# Reviewing a nanobody against 3,4-dihydroxy-2-butanone-4-phosphate synthase

The site on this enzyme, 3,4-dihydroxy-2-butanone-4-phosphate synthase from Mycobacteriaceae, posed a mixed chemical problem. Its helices and loops placed small and nonpolar side chains beside glutamates, an arginine and exposed backbone, so a binder had to fit closely while accommodating charges of either sign.

Target sequence: MRDDMVVAEISCGRAAVILDGERGALLFFAAEAASAQLLNFAIRYSSGLIHAAMRSDRLDRLRIHDQPVLPSEDRALGFTVSVDAVGTGTGISGQARAQTLRALGSAQTTPEDLVRPGHVLPVRCPHVPRNAQDLVWDRMVRIVERAGCTPVAAACRLVHDSGDVLDDAAAEDFAATFGLALVSAPQRVRVLAAGA

Starting nanobody: QVQLVESGGGMVQPGGSLRLSCAASGFTVSDNRISWVRRAPGKGPEWVSTIGAGDGSTNYADSVKGRFTISRDNAKNTLYLQMNSLKPEDTALYYCAAPDESTLRSHWGQGTQVTVSS

Predicted complex (target, then binder):
């Protein structure tokens, strides 16, 4: 399935696969469209670490801060503190994480609708990408935005039953098996090309 | 089995209006998130509008906001797209897309052609 079909699938609340080479492919969908069914699927076939990729202005408005790191660490991942929506019990179930994703994907959500820490791990998409890893998150957010959804992408790294991430060939087979749309990862790491 | 049948396309002059229909069977329109998507010649699909399940909240692409209206008729299980003030750049094949609860995919109709020209 070609890249141009991905926007249509996302607009209807469906998931897609994005290739990311050696880092492992991701499953993604619009956070506003998250459901228990999507989360069950995502949890079953992924690392189980569920992200919400979103831009800095939205994270800041929701008062979701970066995690502290040592000066010597690579900060390329952009992980923030994790969150749960209020009223989700333990916050860990597929239904609870779907509710948290929907909250992150709602224009009406306020900082008080979330608790920190939680069980969904946002990823900051800076206005100027710092490296190749920022590009894949930014591309998912852009696809979700082009699909008419709030620009928050739910995402998780796909994992084989052996525990390894899926390389491009395995991710292509996965997408074909489940009839999911497939997106190539961005290859360029140039600051000027990363304009929104 | 989910089926979607689009209709109501045709040729119209700039500034004109058309009303597209998407007749659905095999699922309930009001229970699902359903979208209009269009494909202009030589371009990929462009999202146009979505109507949400339940309360029926609506959202539109910037290029059609204020000119197009998405709606549904629950008794007829049918989705509509009212297109006013049509422009040549609205020329496209228009599809409705809906989820298939038995799979992780959307269903697509065959589309209905809208042509806006003098």
């Amino acid at each position: 399935m070609r890249d141009d079909m991905v926007v249509a699938e996302i607009s209807c609340g469906r998931a897609a696969v994005i290739l990311d080479g050696e880092r492992g492919a991701l499953l993604f969908f619009a956070a506003e469209a998250a459901s228990a069914q999507l989360l069950n699927f995502a949890i079953r076939y992924s690392s189980g670490l569920i992200h919400a990729a979103m831009r800095s202005d939205r994270l800041d408005r929701l008062r979701i801060h970066d995690q502290p790191v040592l000066p010597s660490e690579d900060r390329a991942l952009g992980f923030t503190v994790s969150v749960d929506a209020v009223g989700t019990g333990t916050g860990i179930s597929g239904q609870a994480r779907a509710q948290t994703l929907r909250a992150l994907g709602s224009a009406q959500t306020t900082p008080e609708d979330l608790v920190r820490p939680g069980h969904v791990l946002p990823v900051r998409c800076p206005h100027v990408p710092r490296n190749a890893q920022d590009l894949v998150w930014d591309r998912m957010v852009r696809i979700v935005e082009r699909a008419g959804c709030t620009p928050v992408a739910a995402a998780c790294r796909l994992v084989h039953d052996s525990g390894d991430v899926l390389d491009d060939a395995a991710a292509e087979d996965f997408a074909a098996t489940f009839g999911l749309a497939l997106v190539s990862a961005p290859q360029r790491v140039r600051v000027l090309a990363a304009g929104a | 089995q989910v089926q979607l049948v689009e209709s109501g396309g045709g040729m119209v002059q700039p500034g004109g209006s058309l009303r597209l229909s998407c007749a659905a069977s095999g699922f309930t329109v009001s229970d699902n998130r359903i979208s209009w998507v269009r494909r202009a010649p030589g371009k990929g699909p462009e999202w146009v509008s979505t109507i949400g399940a339940g309360d029926g909240s609506t959202n539109y692409a910037d290029s059609v906001k204020g000119r197009f209206t998405i709606s549904r008729d629950n008794a007829k299980n049918t989705l509509y797209l009212q297109m006013n003030s049509l422009k040549p750049e609205d020329t496209a094949l228009y599809y409705c897309a809906a989820p298939d609860e038995s799979t992780l995919r959307s269903h697509w109709g065959q589309g209905t052609q809208v042509t806006v020209s003098s």

All structures and changes in binding were computed, and none was measured. Residues are numbered sequentially along each chain, without an antibody numbering scheme.

In the starting model, the nanobody's framework residues Val37, Pro45, Trp47 and Trp108 lay against the target helix spanning Asp4 to Cys12. In CDR1, Arg33 and Ser35 hydrogen-bonded to target Ser11, while CDR3 reached target Glu9, Arg14 and Phe41. Each variant was compared with the parent sequence, meaning the best design at that point.

## 1. p.Ala98Leu

The CDR3 mutation p.Ala98Leu was expected to hurt binding severely and was dropped. Alanine had only grazed target Cys12, and with leucine the nanobody could not be placed reliably. The branched side chain may have lacked room, although no dependable structure showed this.

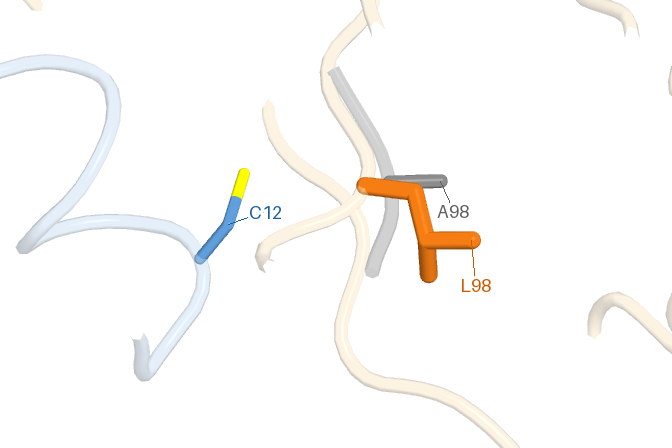
The p.Ala98Leu variant laid onto the earlier pose near target Cys12, with the old side chain gray, the new one orange and target residues blue. Here and below, any dashes link polar atoms that lie close in one sampled model; some don't hold up in repeat predictions, and the text doesn't count them.

## 2. p.Gly52Lys

With p.Gly52Lys in CDR2, predicted affinity was higher, and this variant became the parent sequence. Glycine had made no consistent contact, whereas lysine formed a salt bridge with target Glu32. The gain probably came from bringing a long, positively charged side chain within reach of that carboxylate.

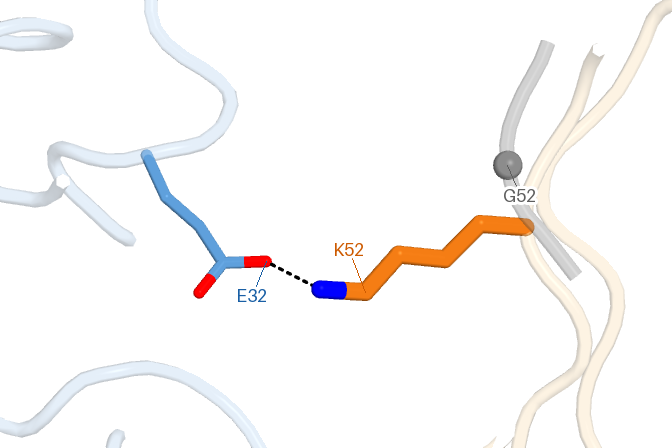
Close-up of p.Gly52Lys with target Glu32.

## 3. p.Thr103His

In CDR3, p.Thr103His was expected to help, and it joined Lys52 in the parent sequence. Threonine had hydrogen-bonded through its backbone to target Arg14, while histidine rested against target Gln37 instead. The ring's broader surface apparently outweighed the loss of that bond and of the contact between binder Leu104 and target Leu180.

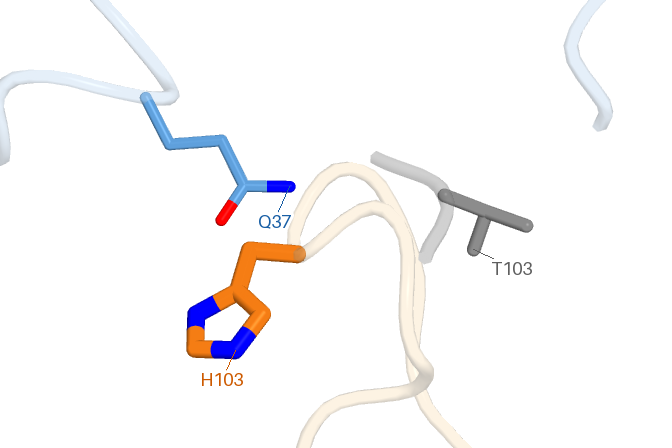
The p.Thr103His site with target Gln37, the old binder laid onto the new pose.

## 4. p.Glu101Tyr

The p.Glu101Tyr variant had much lower predicted affinity and was set aside. The CDR3 glutamate had no persistent target partner, and tyrosine only brushed target Arg14. Binder Asp100 gained a backbone hydrogen bond to that arginine, but binder His103 left target Gln37. This suggested that a residue with little contact of its own could still influence the loop's arrangement.

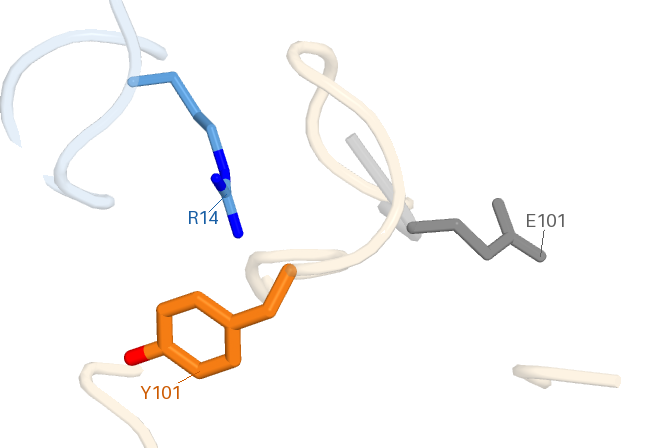
The p.Glu101Tyr site with target Arg14, the old binder superposed on the new pose.

## 5. p.Ser106Glu

For p.Ser106Glu in CDR3, predicted affinity was far lower, so serine stayed. It had hydrogen-bonded to target Glu9 through both backbone and side chain, and the variant gave no trustworthy binding arrangement. Losing the small hydroxyl side chain was a likely cause, perhaps compounded by repulsion between the glutamates.

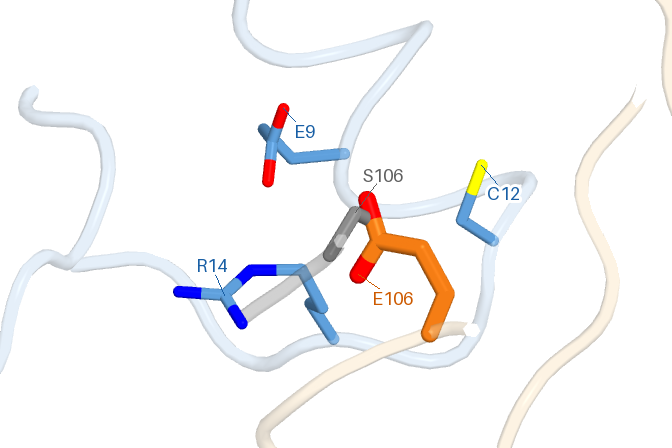
Close-up of p.Ser106Glu with target Glu9, Cys12 and Arg14.

## 6. p.Arg33Ser

The CDR1 mutation p.Arg33Ser left predicted affinity essentially unchanged and was not adopted. Serine still touched target Cys12 but gave up arginine's packing and salt bridge with target Glu32. Binder Thr50 gained packing and a hydrogen bond at target Ser11, and binder Trp47 shifted from target Ser11 and Ala147 to Ala8, which binder Val37 no longer touched. This rearrangement may have offset the missing salt bridge.

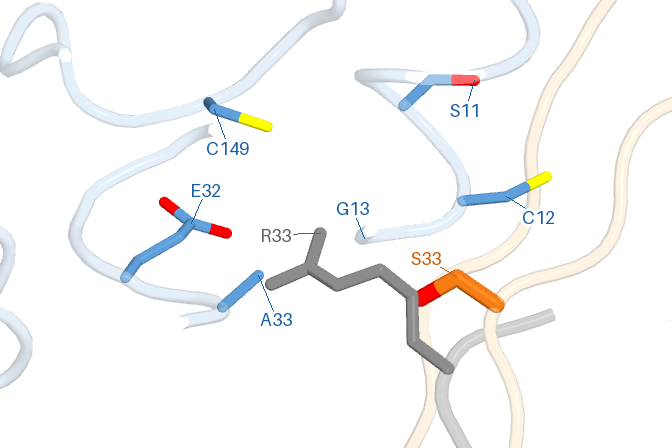
The p.Arg33Ser site among target residues including Ser11, Cys12 and Glu32.

## 7. p.Ser106Gly

Introducing p.Ser106Gly was expected to hurt greatly, and the parent sequence stood. Glycine kept the backbone hydrogen bond to target Glu9 but had no side chain to offer it, and binder His103 lost contact with target Gln37. The backbone bond alone seemed insufficient, and added flexibility may also have loosened CDR3.

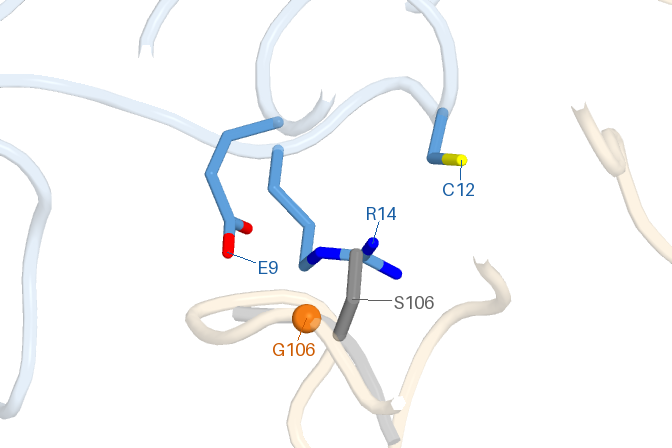
Target Glu9, Cys12 and Arg14 around p.Ser106Gly.

## 8. p.Lys52Asn

With p.Lys52Asn, predicted affinity was lower, so lysine was retained. The shorter, neutral asparagine hardly reached target Glu32, and the salt bridge from this position disappeared. Binder Arg33 also stopped packing against that glutamate, though it gained a hydrogen bond to the backbone of target Ser11. Taken with the original glycine, this pointed to lysine's reach and charge as the useful features.

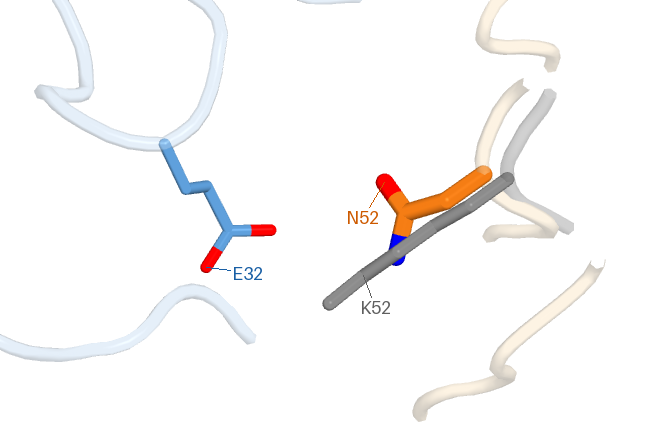
Close-up of p.Lys52Asn with target Glu32.

## 9. p.His103Gln

The mutation p.His103Gln was expected to hurt and was not carried forward. Glutamine hydrogen-bonded to target Ser35 in place of histidine's packing against target Gln37, and binder Ser106 lost its backbone bond to target Glu9. As with threonine, a hydrogen bond appeared to be worth less here than the fit of the ring.

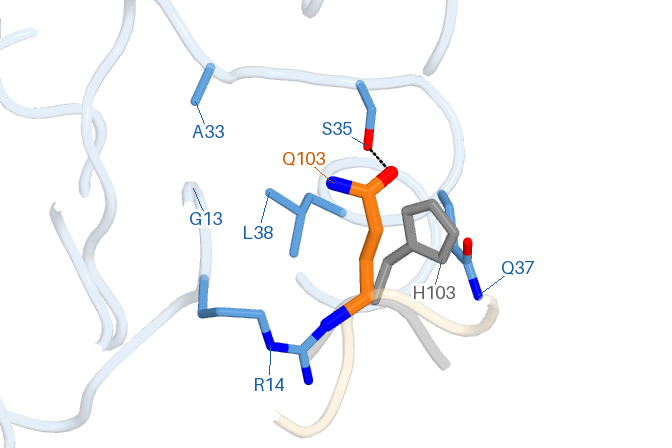
The p.His103Gln site among target residues including Arg14, Ser35 and Gln37.

## 10. p.Arg105Gly

Predicted affinity for p.Arg105Gly in CDR3 was much lower, and arginine stayed. The backbone hydrogen bond to target Arg14 survived, but contact with target Gly179 did not. Binder Leu104 gained a backbone bond to target Arg14, while binder Ser106 lost its backbone bond to target Glu9. Removing the side chain plausibly cost both packing and loop stability.

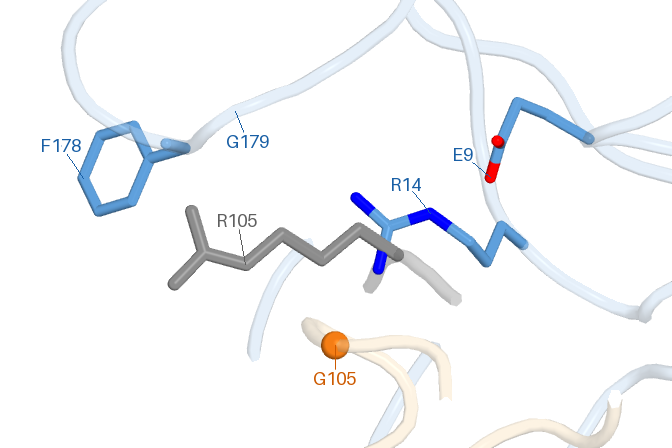
Close-up of p.Arg105Gly with target Glu9, Arg14, Phe178 and Gly179.

## 11. p.Arg105Pro

At the same position, p.Arg105Pro was expected to hurt severely and was discarded. No reliable complex emerged to show what became of arginine's contacts with target Arg14 and Gly179. Proline lacks both arginine's reach and a backbone amide hydrogen, and its ring may have forced an unsuitable loop shape.

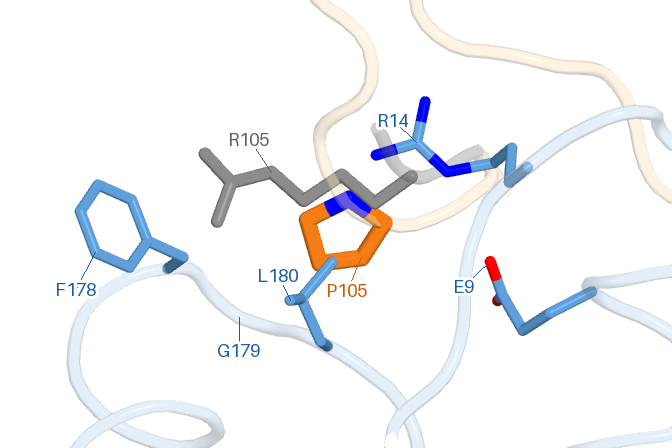
Target Glu9, Arg14, Phe178, Gly179 and Leu180 around p.Arg105Pro.

## 12. p.Ser106Lys

The p.Ser106Lys variant showed far lower predicted affinity, leaving the parent sequence unchanged. Lysine could in principle have replaced serine's hydrogen bonding to target Glu9 with a salt bridge, yet the nanobody found no convincing placement. Since both charges had fared poorly, size and geometry probably mattered more than charge.

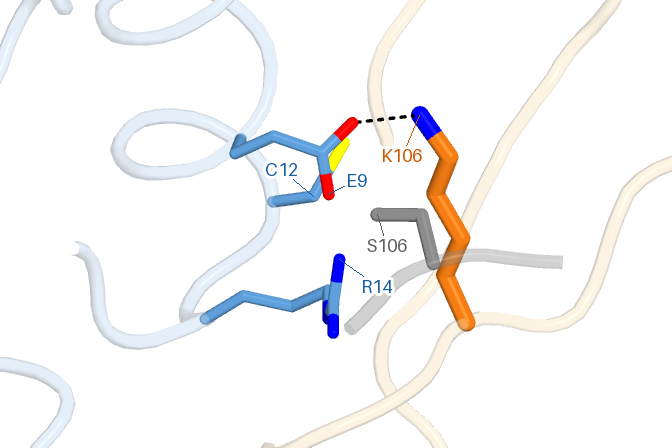
The p.Ser106Lys site with target Glu9, Cys12 and Arg14.

## 13. p.Ser102Gly

In CDR3, p.Ser102Gly was expected to hurt greatly and was not kept. Serine had only skimmed target Gln37, and glycine made no lasting contact. Binder Leu104, Arg105 and Ser106 gained contacts with target Leu180, Gly179 and Cys12 respectively, while binder Arg33 lost its packing against target Glu32. These contacts did not explain so large a penalty, though a more flexible loop might have contributed.

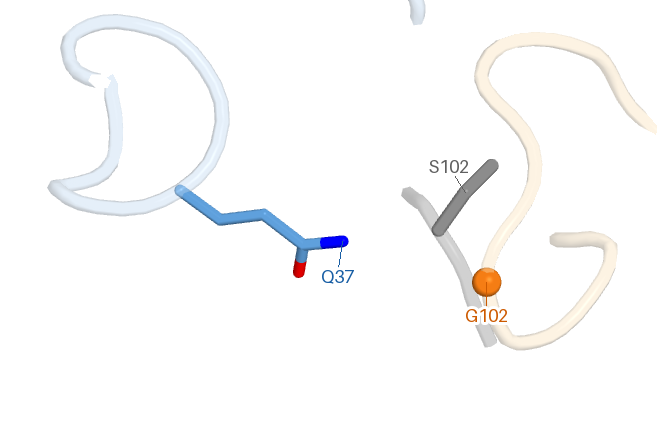
Close-up of p.Ser102Gly with target Gln37.

## 14. p.Ser106Ile

With p.Ser106Ile, predicted affinity was much lower, and serine was again retained. Isoleucine lay against target Glu9, Cys12 and Arg14 but lost the hydrogen bonding to Glu9. Although new contacts formed elsewhere, binder Ser35 lost a hydrogen bond to target Ser11, and binder Val37 and His103 left target Ala8 and Gln37 respectively. Nonpolar bulk seemed to shift the interface while depriving a carboxylate of its partner.

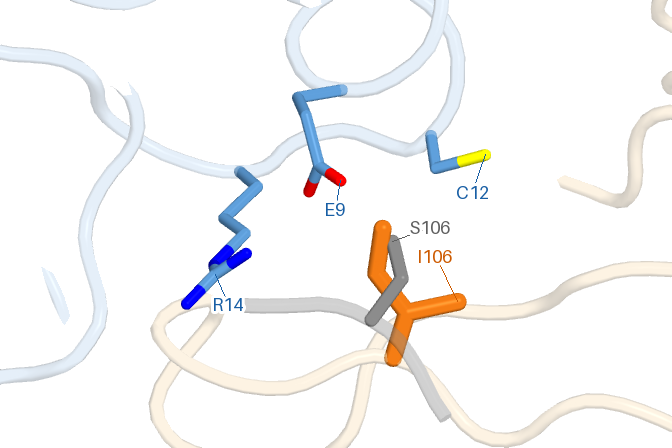
Target Glu9, Cys12 and Arg14 around p.Ser106Ile.

## 15. p.Pro99Met

The CDR3 mutation p.Pro99Met was expected to help greatly and was kept. Proline had rested against target Arg14, whereas methionine extended across target Cys12, Gly13 and Arg14. Binder Leu104 gained a backbone hydrogen bond to target Arg14 and packing against target Leu38, and binder Arg33 bonded to the backbone of target Ser11. Binder Ser106 lost its backbone bond to target Glu9 but kept the side-chain bond. The flexible thioether probably fitted this stretch well, and relief from proline's constraint may have let the loop settle.

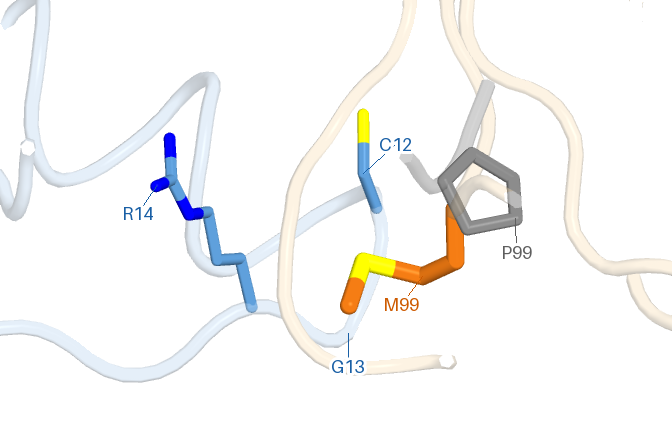
Close-up of p.Pro99Met with target Cys12, Gly13 and Arg14.

## The resulting design

The best design carried p.Gly52Lys + p.Pro99Met + p.Thr103His. Its predicted affinity was far higher than that of the starting nanobody, and its interface was modelled with confidence.

Final sequence: QVQLVESGGGMVQPGGSLRLSCAASGFTVSDNRISWVRRAPGKGPEWVSTIKAGDGSTNYADSVKGRFTISRDNAKNTLYLQMNSLKPEDTALYYCAAMDESHLRSHWGQGTQVTVSS

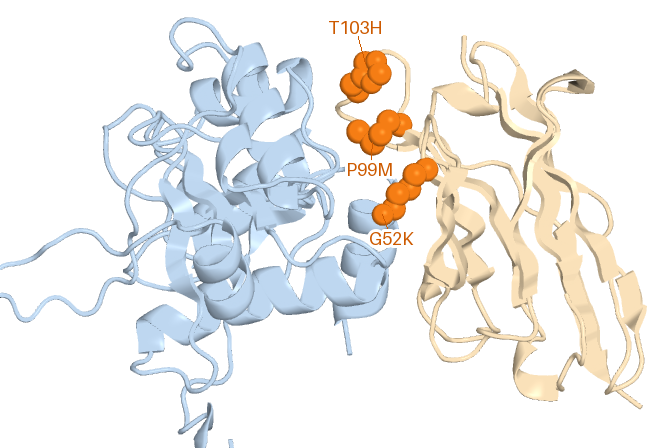
The whole final complex, with the target pale blue, the binder pale orange and side chains that differ from the start as orange spheres.

## What this target wanted from a binder

The modelled interface rested on nonpolar framework contacts, with binder Val37 and Trp108 against target Ala8, binder Pro45 against target Met5, and binder Trp47 spanning target Val7, Ser11 and Arg146 to Gly148. Binder Ser35 and Asn59 supplied hydrogen bonds, and binder Leu104 covered target Leu38 and Phe41. None of these positions was varied, so their preferences remained untested.

Among the binder positions explored, the predictions favored a long cation at 52 for target Glu32, a flexible nonpolar side chain at 99 along target Cys12 to Arg14, and a histidine ring at 103 against target Gln37. They also favored keeping arginine at 105 and a small hydroxyl at 106 for target Glu9, while position 33 tolerated serine.

The predictions argued against leucine at binder position 98, tyrosine at 101, proline at 105, glycine at 102, 105 or 106, and charged or bulky replacements at 106. Throughout CDR3, they favored caution even with residues that scarcely met the target.